Minibinder mutations against a Bacteroidota redoxin domain-containing protein

Target, a redoxin domain-containing protein from Bacteroidota: MRITIFWVFLTVLTWNQVSGQDIDRQALFPFELKDTLGRVVKAADFEGKALVMDFWFTGCKGCVQVAEALHKEVMPAFANDSNVVFLSICLDVNFLQWKRSLRTGMYTNAEQVNLYTMGLGADHPLFRHYRFSGCPQLLIADRSGAVLSVSPALPMVGNRASVNSCIALIEKARNQK

Starting binder: MKEYTEEEVQEVLDAFKEGKISPELKIKMHEILFQYWDKAENEKDFLEFFKENFGVDDEFLEKRVSKN

Computed backbone of the complex, before any changes:
């Protein structure tokens, strides 16, 4: 094979460096959402905090699994850490469906800031900006307001490596000012 | 936030009935839903209010406002 395999290798390495740095080091999208009382919640309201954003919709079985791992194993590791905020972002376009799903506790709990897209769902600028194609999804921003991780590996109950990896990412976000 | 008058609410509902649904209109509709949700004692009271005052029922609110 006369092939220039090392040329292909070099091209791939260069491309990966540029792409990863641009996405992961960008400022967090300046989102505007509504909480459970209809109050405006902006990205700027969390200045100085690490953010762990969980994207879900009603009927998403994978989202229920991620929520269980977040609630039982990840969030307790940060229970007394005022520098870490967990956000729940529902993509339901039906207001009543969101309100009913909040009451079930299957997707969310009271330790999260529960947010809504005002019926835009997957068309909301926040979701589109990061080019998410579905749920479950996580987005992690550090305390400087920069994105640390887009679509990291998801925590799962019974998979300690996945839980520990998620906790380590959040600790890194919390420690980066 | 903005508090919608009954005339403004009817305009948004009419646009939904006609199928003129834009991102901006979805935002307005959901602001209206929040405005009345916080005043209602429960979901039944909320739905009855919309039925009696705007002539829309829970099927309309669930189907025309949502796709999941």

All structures and binding effects here are model predictions, and experiments might show something different.

Trial 1. With D38I, F46Q and E62K, the binder comes out far behind the starting sequence in the prediction. Its Asp38 (helix 2) only grazes target Leu37, but Phe46 (helix 3) rests on target Leu96, and Glu62 (helix 4) pairs with target Arg100. The variant has no reliable pose. Lost hydrophobic packing and a lysine facing arginine are both plausible causes.

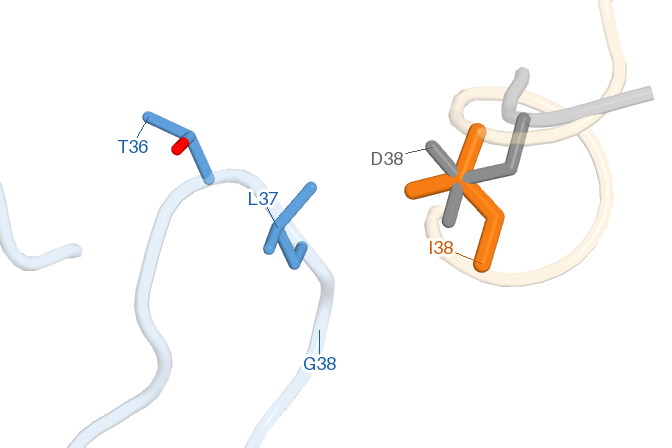
D38I near target Thr36, Leu37 and Gly38, with the old side chain gray, the new one orange and target residues blue. Only one of the repeated predictions is pictured each time, with dashes for its possible hydrogen bonds; only those that persist from model to model count as bonds in the text.

Trial 2. M1L, E31F and L33I together fall far behind in the prediction. The binder's terminal Met1 hardly reaches the target. On helix 2, Glu31 forms a salt bridge with target Lys34 and Leu33 leans on target Phe95. Phenylalanine cannot keep that bridge, and beta-branched isoleucine may fit differently, but without a dependable pose the effects cannot be separated.

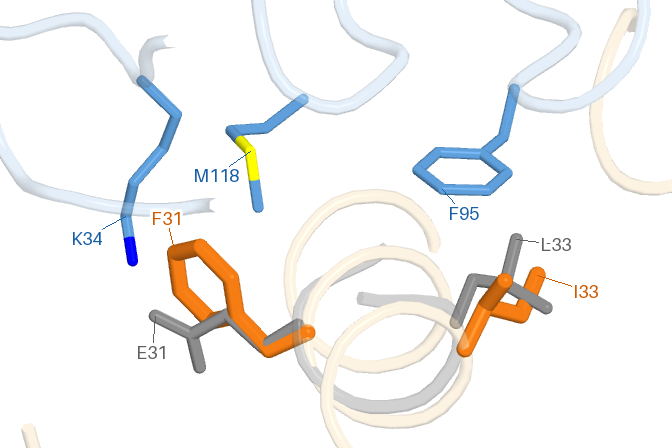
E31F and L33I overlaid on the earlier pose, with target Lys34, Phe95 and Met118.

Trial 3. M29F comes out ahead in the prediction and becomes the parent sequence. Neither methionine nor phenylalanine at this helix 2 position touches the target consistently, so contacts don't explain the gain. The ring might improve the binder's own packing.

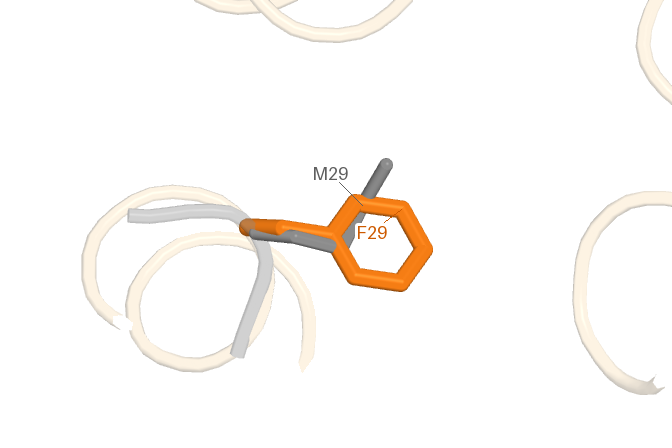
M29F, with no target residue close enough to draw.

Trial 4. The prediction puts I27T far behind the parent sequence. Binder Ile27, on helix 2, just brushes target Met118, which seems too little to explain why the variant has no trustworthy pose. A smaller, more polar threonine may support the helix less well.

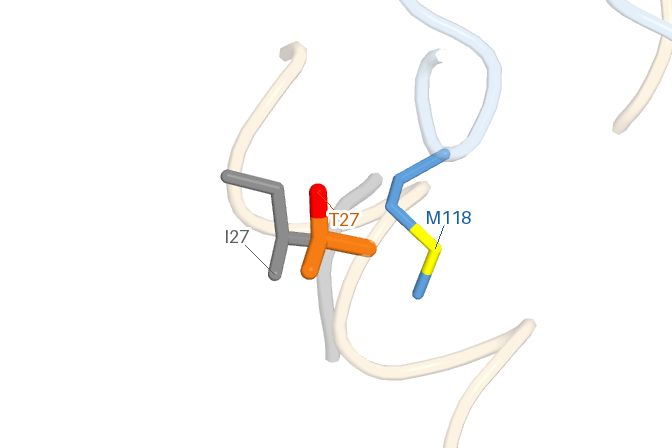
I27T overlaid on the earlier pose, beside target Met118.

Trial 5. Combining H30Y, L47F and E62V leaves the design far behind in the prediction. Binder His30, on helix 2, sits against target Phe95, Tyr116 and Met118 and hydrogen-bonds to the Met118 backbone, while Leu47 (helix 3) skims target Leu96. No clear binding mode emerges. Tyrosine may crowd the His30 site, and valine cannot replace Glu62's salt bridge with target Arg100.

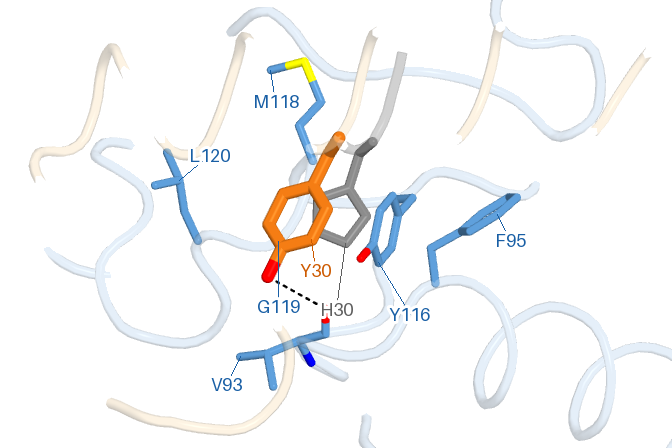
H30Y among target Val93, Phe95, Tyr116 and Met118.

Trial 6. E31H, E62Q and V65F come out behind in the prediction. Binder His31 lies against target Met118, giving up the salt bridge to Lys34. Gln62 keeps the backbone hydrogen bond to target Asn94 and touches Leu96, but holds Arg100 through a hydrogen bond instead of a charge pair. Phe65 (helix 4), like valine, scarcely meets target Val93. The lost charges may be the cost, even though binder Asp58 now pairs with Arg100.

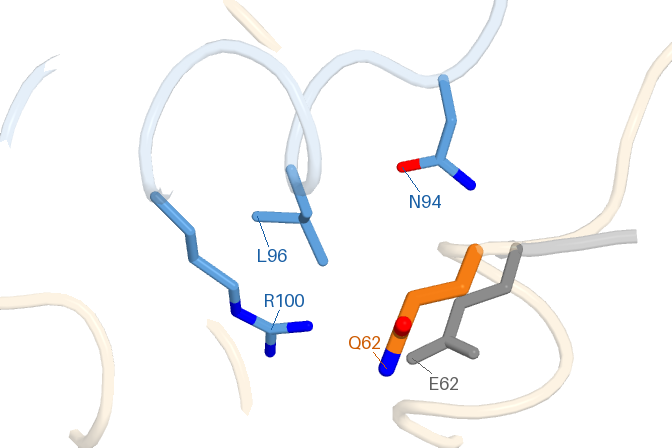
E62Q with target Asn94, Leu96 and Arg100.

Trial 7. On its own, F46M lands behind the parent sequence in the prediction. The binder's phenylalanine packs against target Leu96, whereas methionine barely reaches it, and a new contact from binder Ser66 to target Asn94 does not compensate. A broad, rigid ring probably covers this exposed leucine better than a flexible chain.

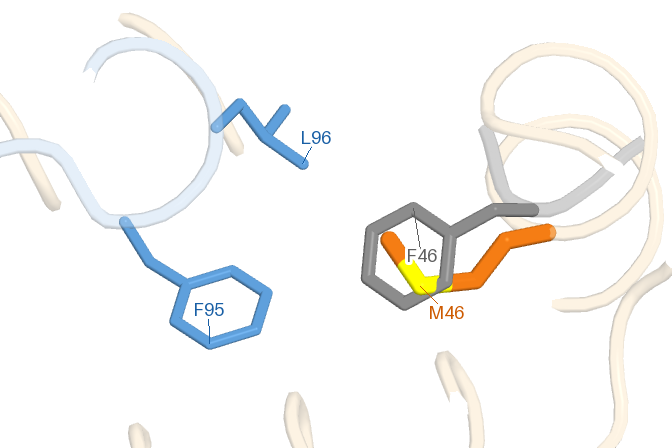
F46M beside target Phe95 and Leu96.

Trial 8. E31I also comes out behind in the prediction. The salt bridge to target Lys34 shrinks to a glancing contact. Binder Ile27 settles against target Met118, but Phe34 loses its packing on target Leu37 and Met118. As trial 6 hinted, an acid seems to suit this position beside the lysine.

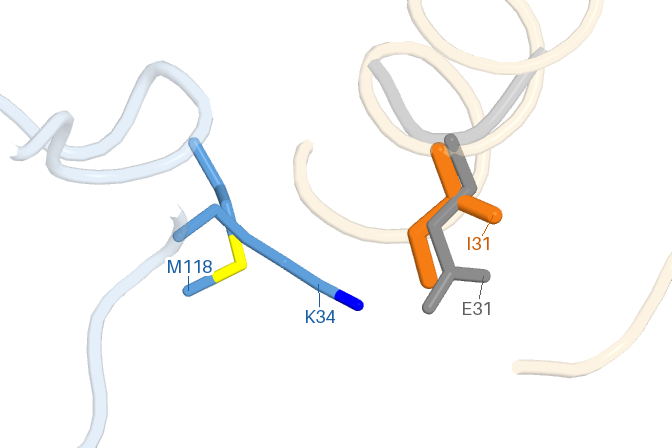
E31I with target Lys34 and Met118.

Trial 9. With K26H, the prediction drops far behind the parent sequence. Binder Lys26, on helix 2, only lightly touches the target's Met118 to Leu120 loop, yet the histidine variant cannot be placed with confidence. Such faint contacts don't account for the size of the loss.

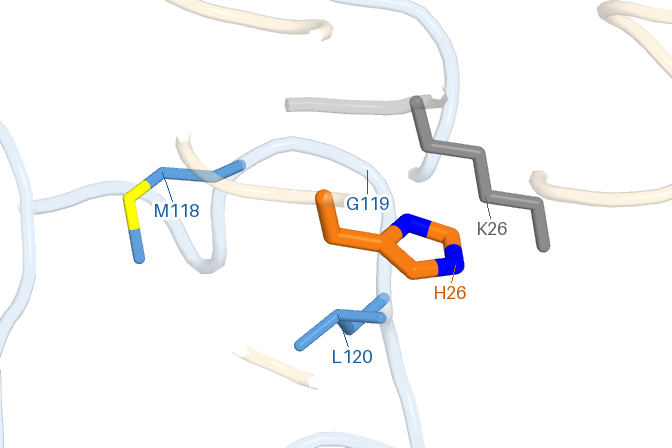
K26H near target Met118, Gly119 and Leu120.

Trial 10. H30F, F34I and W37D finish far behind in the prediction. All lie on binder helix 2, around target Phe95. Phe34 also covers target Leu37, Gly38, Trp98 and Met118, while Trp37 lies across Leu96 and Lys99. The variant finds no convincing pose, perhaps because it removes both the side-chain hydrogen bonding at position 30 and much of the aromatic surface.

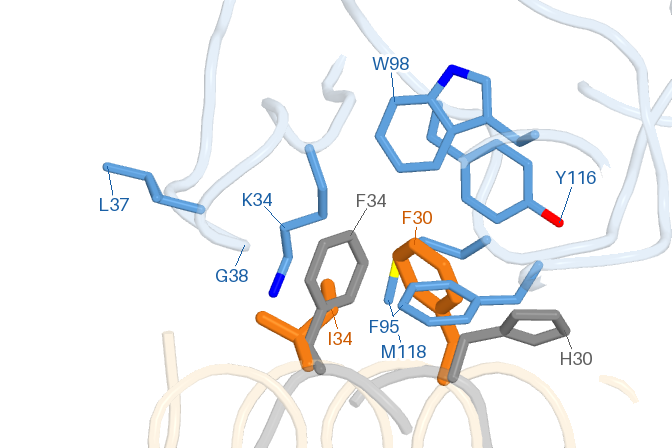
F34I and H30F overlaid on the earlier pose, with target Leu37, Phe95, Trp98, Tyr116 and Met118.

Trial 11. F46A comes out behind in the prediction. Alanine makes no lasting target contact, and binder Phe50 takes over on target Leu96. Binder Asp58 gains bonds to target Asn94 and Arg100, while Glu43 loses Arg100 and Glu62 loses Asn94. Together with trial 7, this suggests that Phe46 helps seat the neighboring polar contacts.

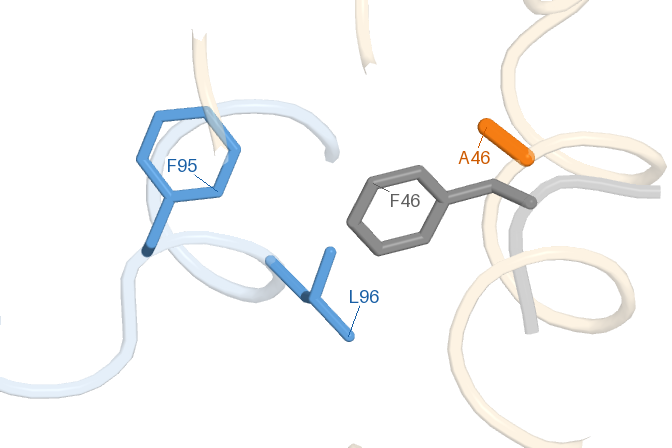
F46A beside target Phe95 and Leu96.

Trial 12. The single mutation E43Q is far behind in the prediction. Binder Glu43, on helix 3, forms salt bridges with Arg100 and Arg103 on a target helix. Glutamine is about the same size but neutral, and leaves no credible pose, so the charge itself is very likely what matters.

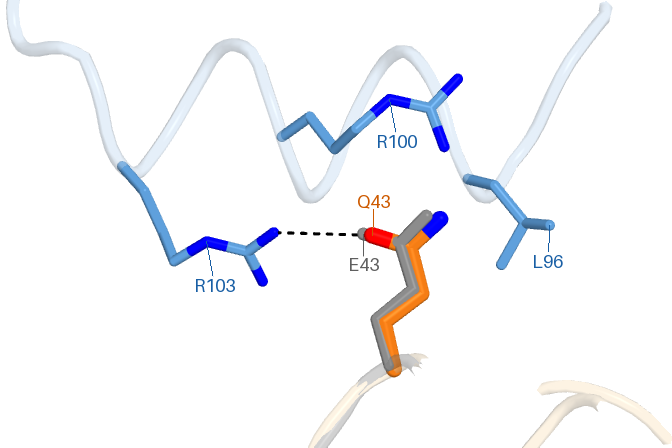
E43Q with target Leu96, Arg100 and Arg103.

Trial 13. H30L, L33W and E62N put the binder far behind in the prediction, with no settled pose. Leucine cannot reproduce His30's hydrogen bond to target Met118, tryptophan may be too bulky where Leu33 meets target Phe95, and asparagine lacks Glu62's charge for target Arg100. Any of these could be responsible.

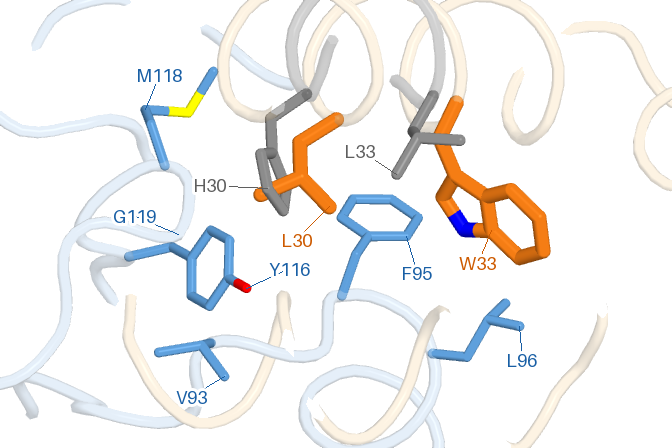
H30L and L33W overlaid on the earlier pose, with target Val93, Phe95, Tyr116 and Met118.

Trial 14. H30N comes out far ahead in the prediction and joins M29F in the parent sequence. Asparagine keeps the backbone hydrogen bond and packing with target Met118, while shedding histidine's contacts with Phe95 and Tyr116. Binder Leu61 gains a backbone hydrogen bond to target Asn94. A compact amide may fit this loop backbone more comfortably than a ring, consistent with the poor showing of the variants carrying tyrosine, phenylalanine or leucine here.

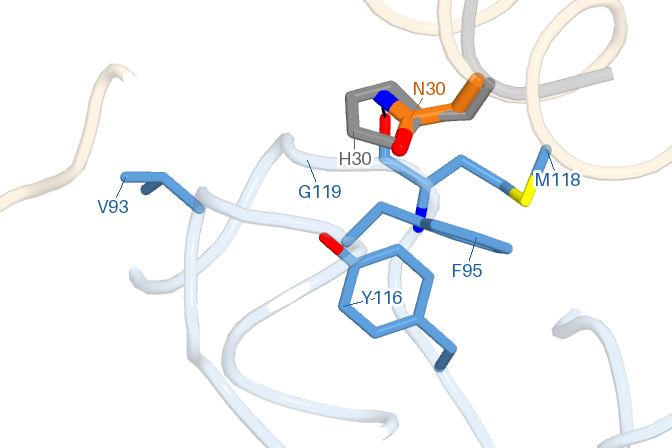
H30N among target Val93, Phe95, Tyr116, Met118 and Gly119.

Trial 15. The prediction places K26V, F34L and E62D far behind the new parent sequence. In that parent, binder Lys26 rests on target Leu120, Phe34 spans the patch around target Phe95 and Trp98, and Glu62 pairs with target Arg100. Each replacement is smaller and may fall short of its partners, but no secure pose is available to check this.

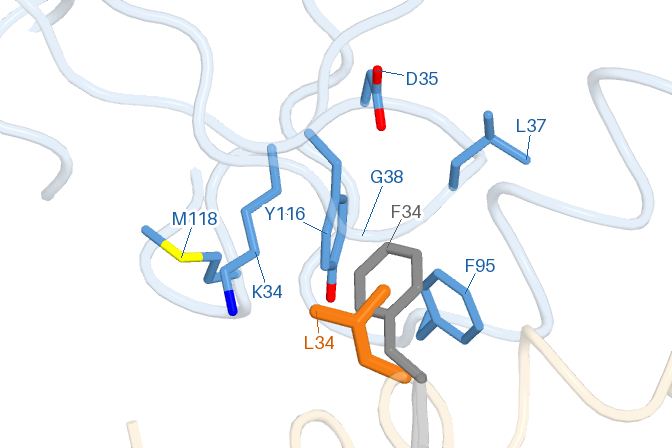
F34L with target Lys34, Leu37, Gly38, Phe95 and Met118.

Trial 16. P23T, F34E and V65M come out ahead in the prediction and are kept. Thr23 (helix 2), like proline, only grazes target Leu120. Binder Glu34 gives up much of the ring's packing but still touches target Phe95, adding a salt bridge to target Lys34 and a hydrogen bond to Tyr116. The longer Met65 packs against target Val93 and Asn94, and Asn30 gains hydrogen bonds to the Val93 and Phe95 backbone. These contacts plausibly outweigh the lost packing, though no single mutation can take the credit.

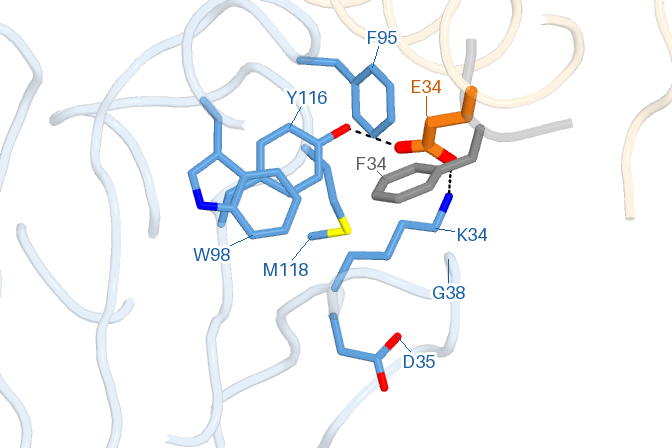
F34E with target Lys34, Phe95, Trp98, Tyr116 and Met118.

The best design overall carries P23T, M29F, H30N, F34E and V65M, and comes out far ahead of the start in the prediction, with a confidently modelled interface: MKEYTEEEVQEVLDAFKEGKISTELKIKFNEILEQYWDKAENEKDFLEFFKENFGVDDEFLEKRMSKN

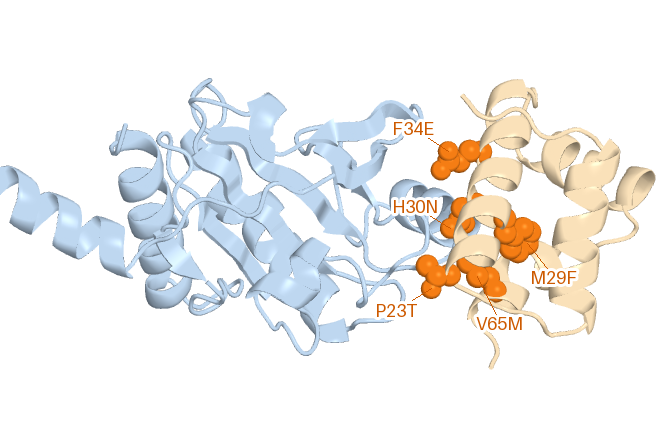
The final complex, with the target pale blue, the binder pale orange and side chains that differ from the start as orange spheres.

For this target, the predictions favor a hydrophobic center surrounded by polar contacts. Binder Leu33, Trp37 and Phe46 cover target Phe95 and Leu96, with phenylalanine preferred over methionine or alanine at 46. Position 30 does best with a small amide that bonds to the backbone of target Val93, Phe95 and Met118. Acids suit the target's basic residues: Glu43 serves Arg100 and Arg103, Asp58 and Glu62 also meet Arg100, and Glu34 reaches Lys34 and Tyr116. Helix 4 adds backbone hydrogen bonds to target Asn94 and packing from Met65, although Glu34 and Met65 are only tested together, alongside Thr23.

The predictions argue against neutralizing Glu43, making Glu31 hydrophobic or shrinking Phe46, and less directly against bulky or nonpolar residues at 30 and replacing Glu62. They also favor keeping Lys26 and Ile27 and using Phe29, all of which matter more than their target contacts suggest.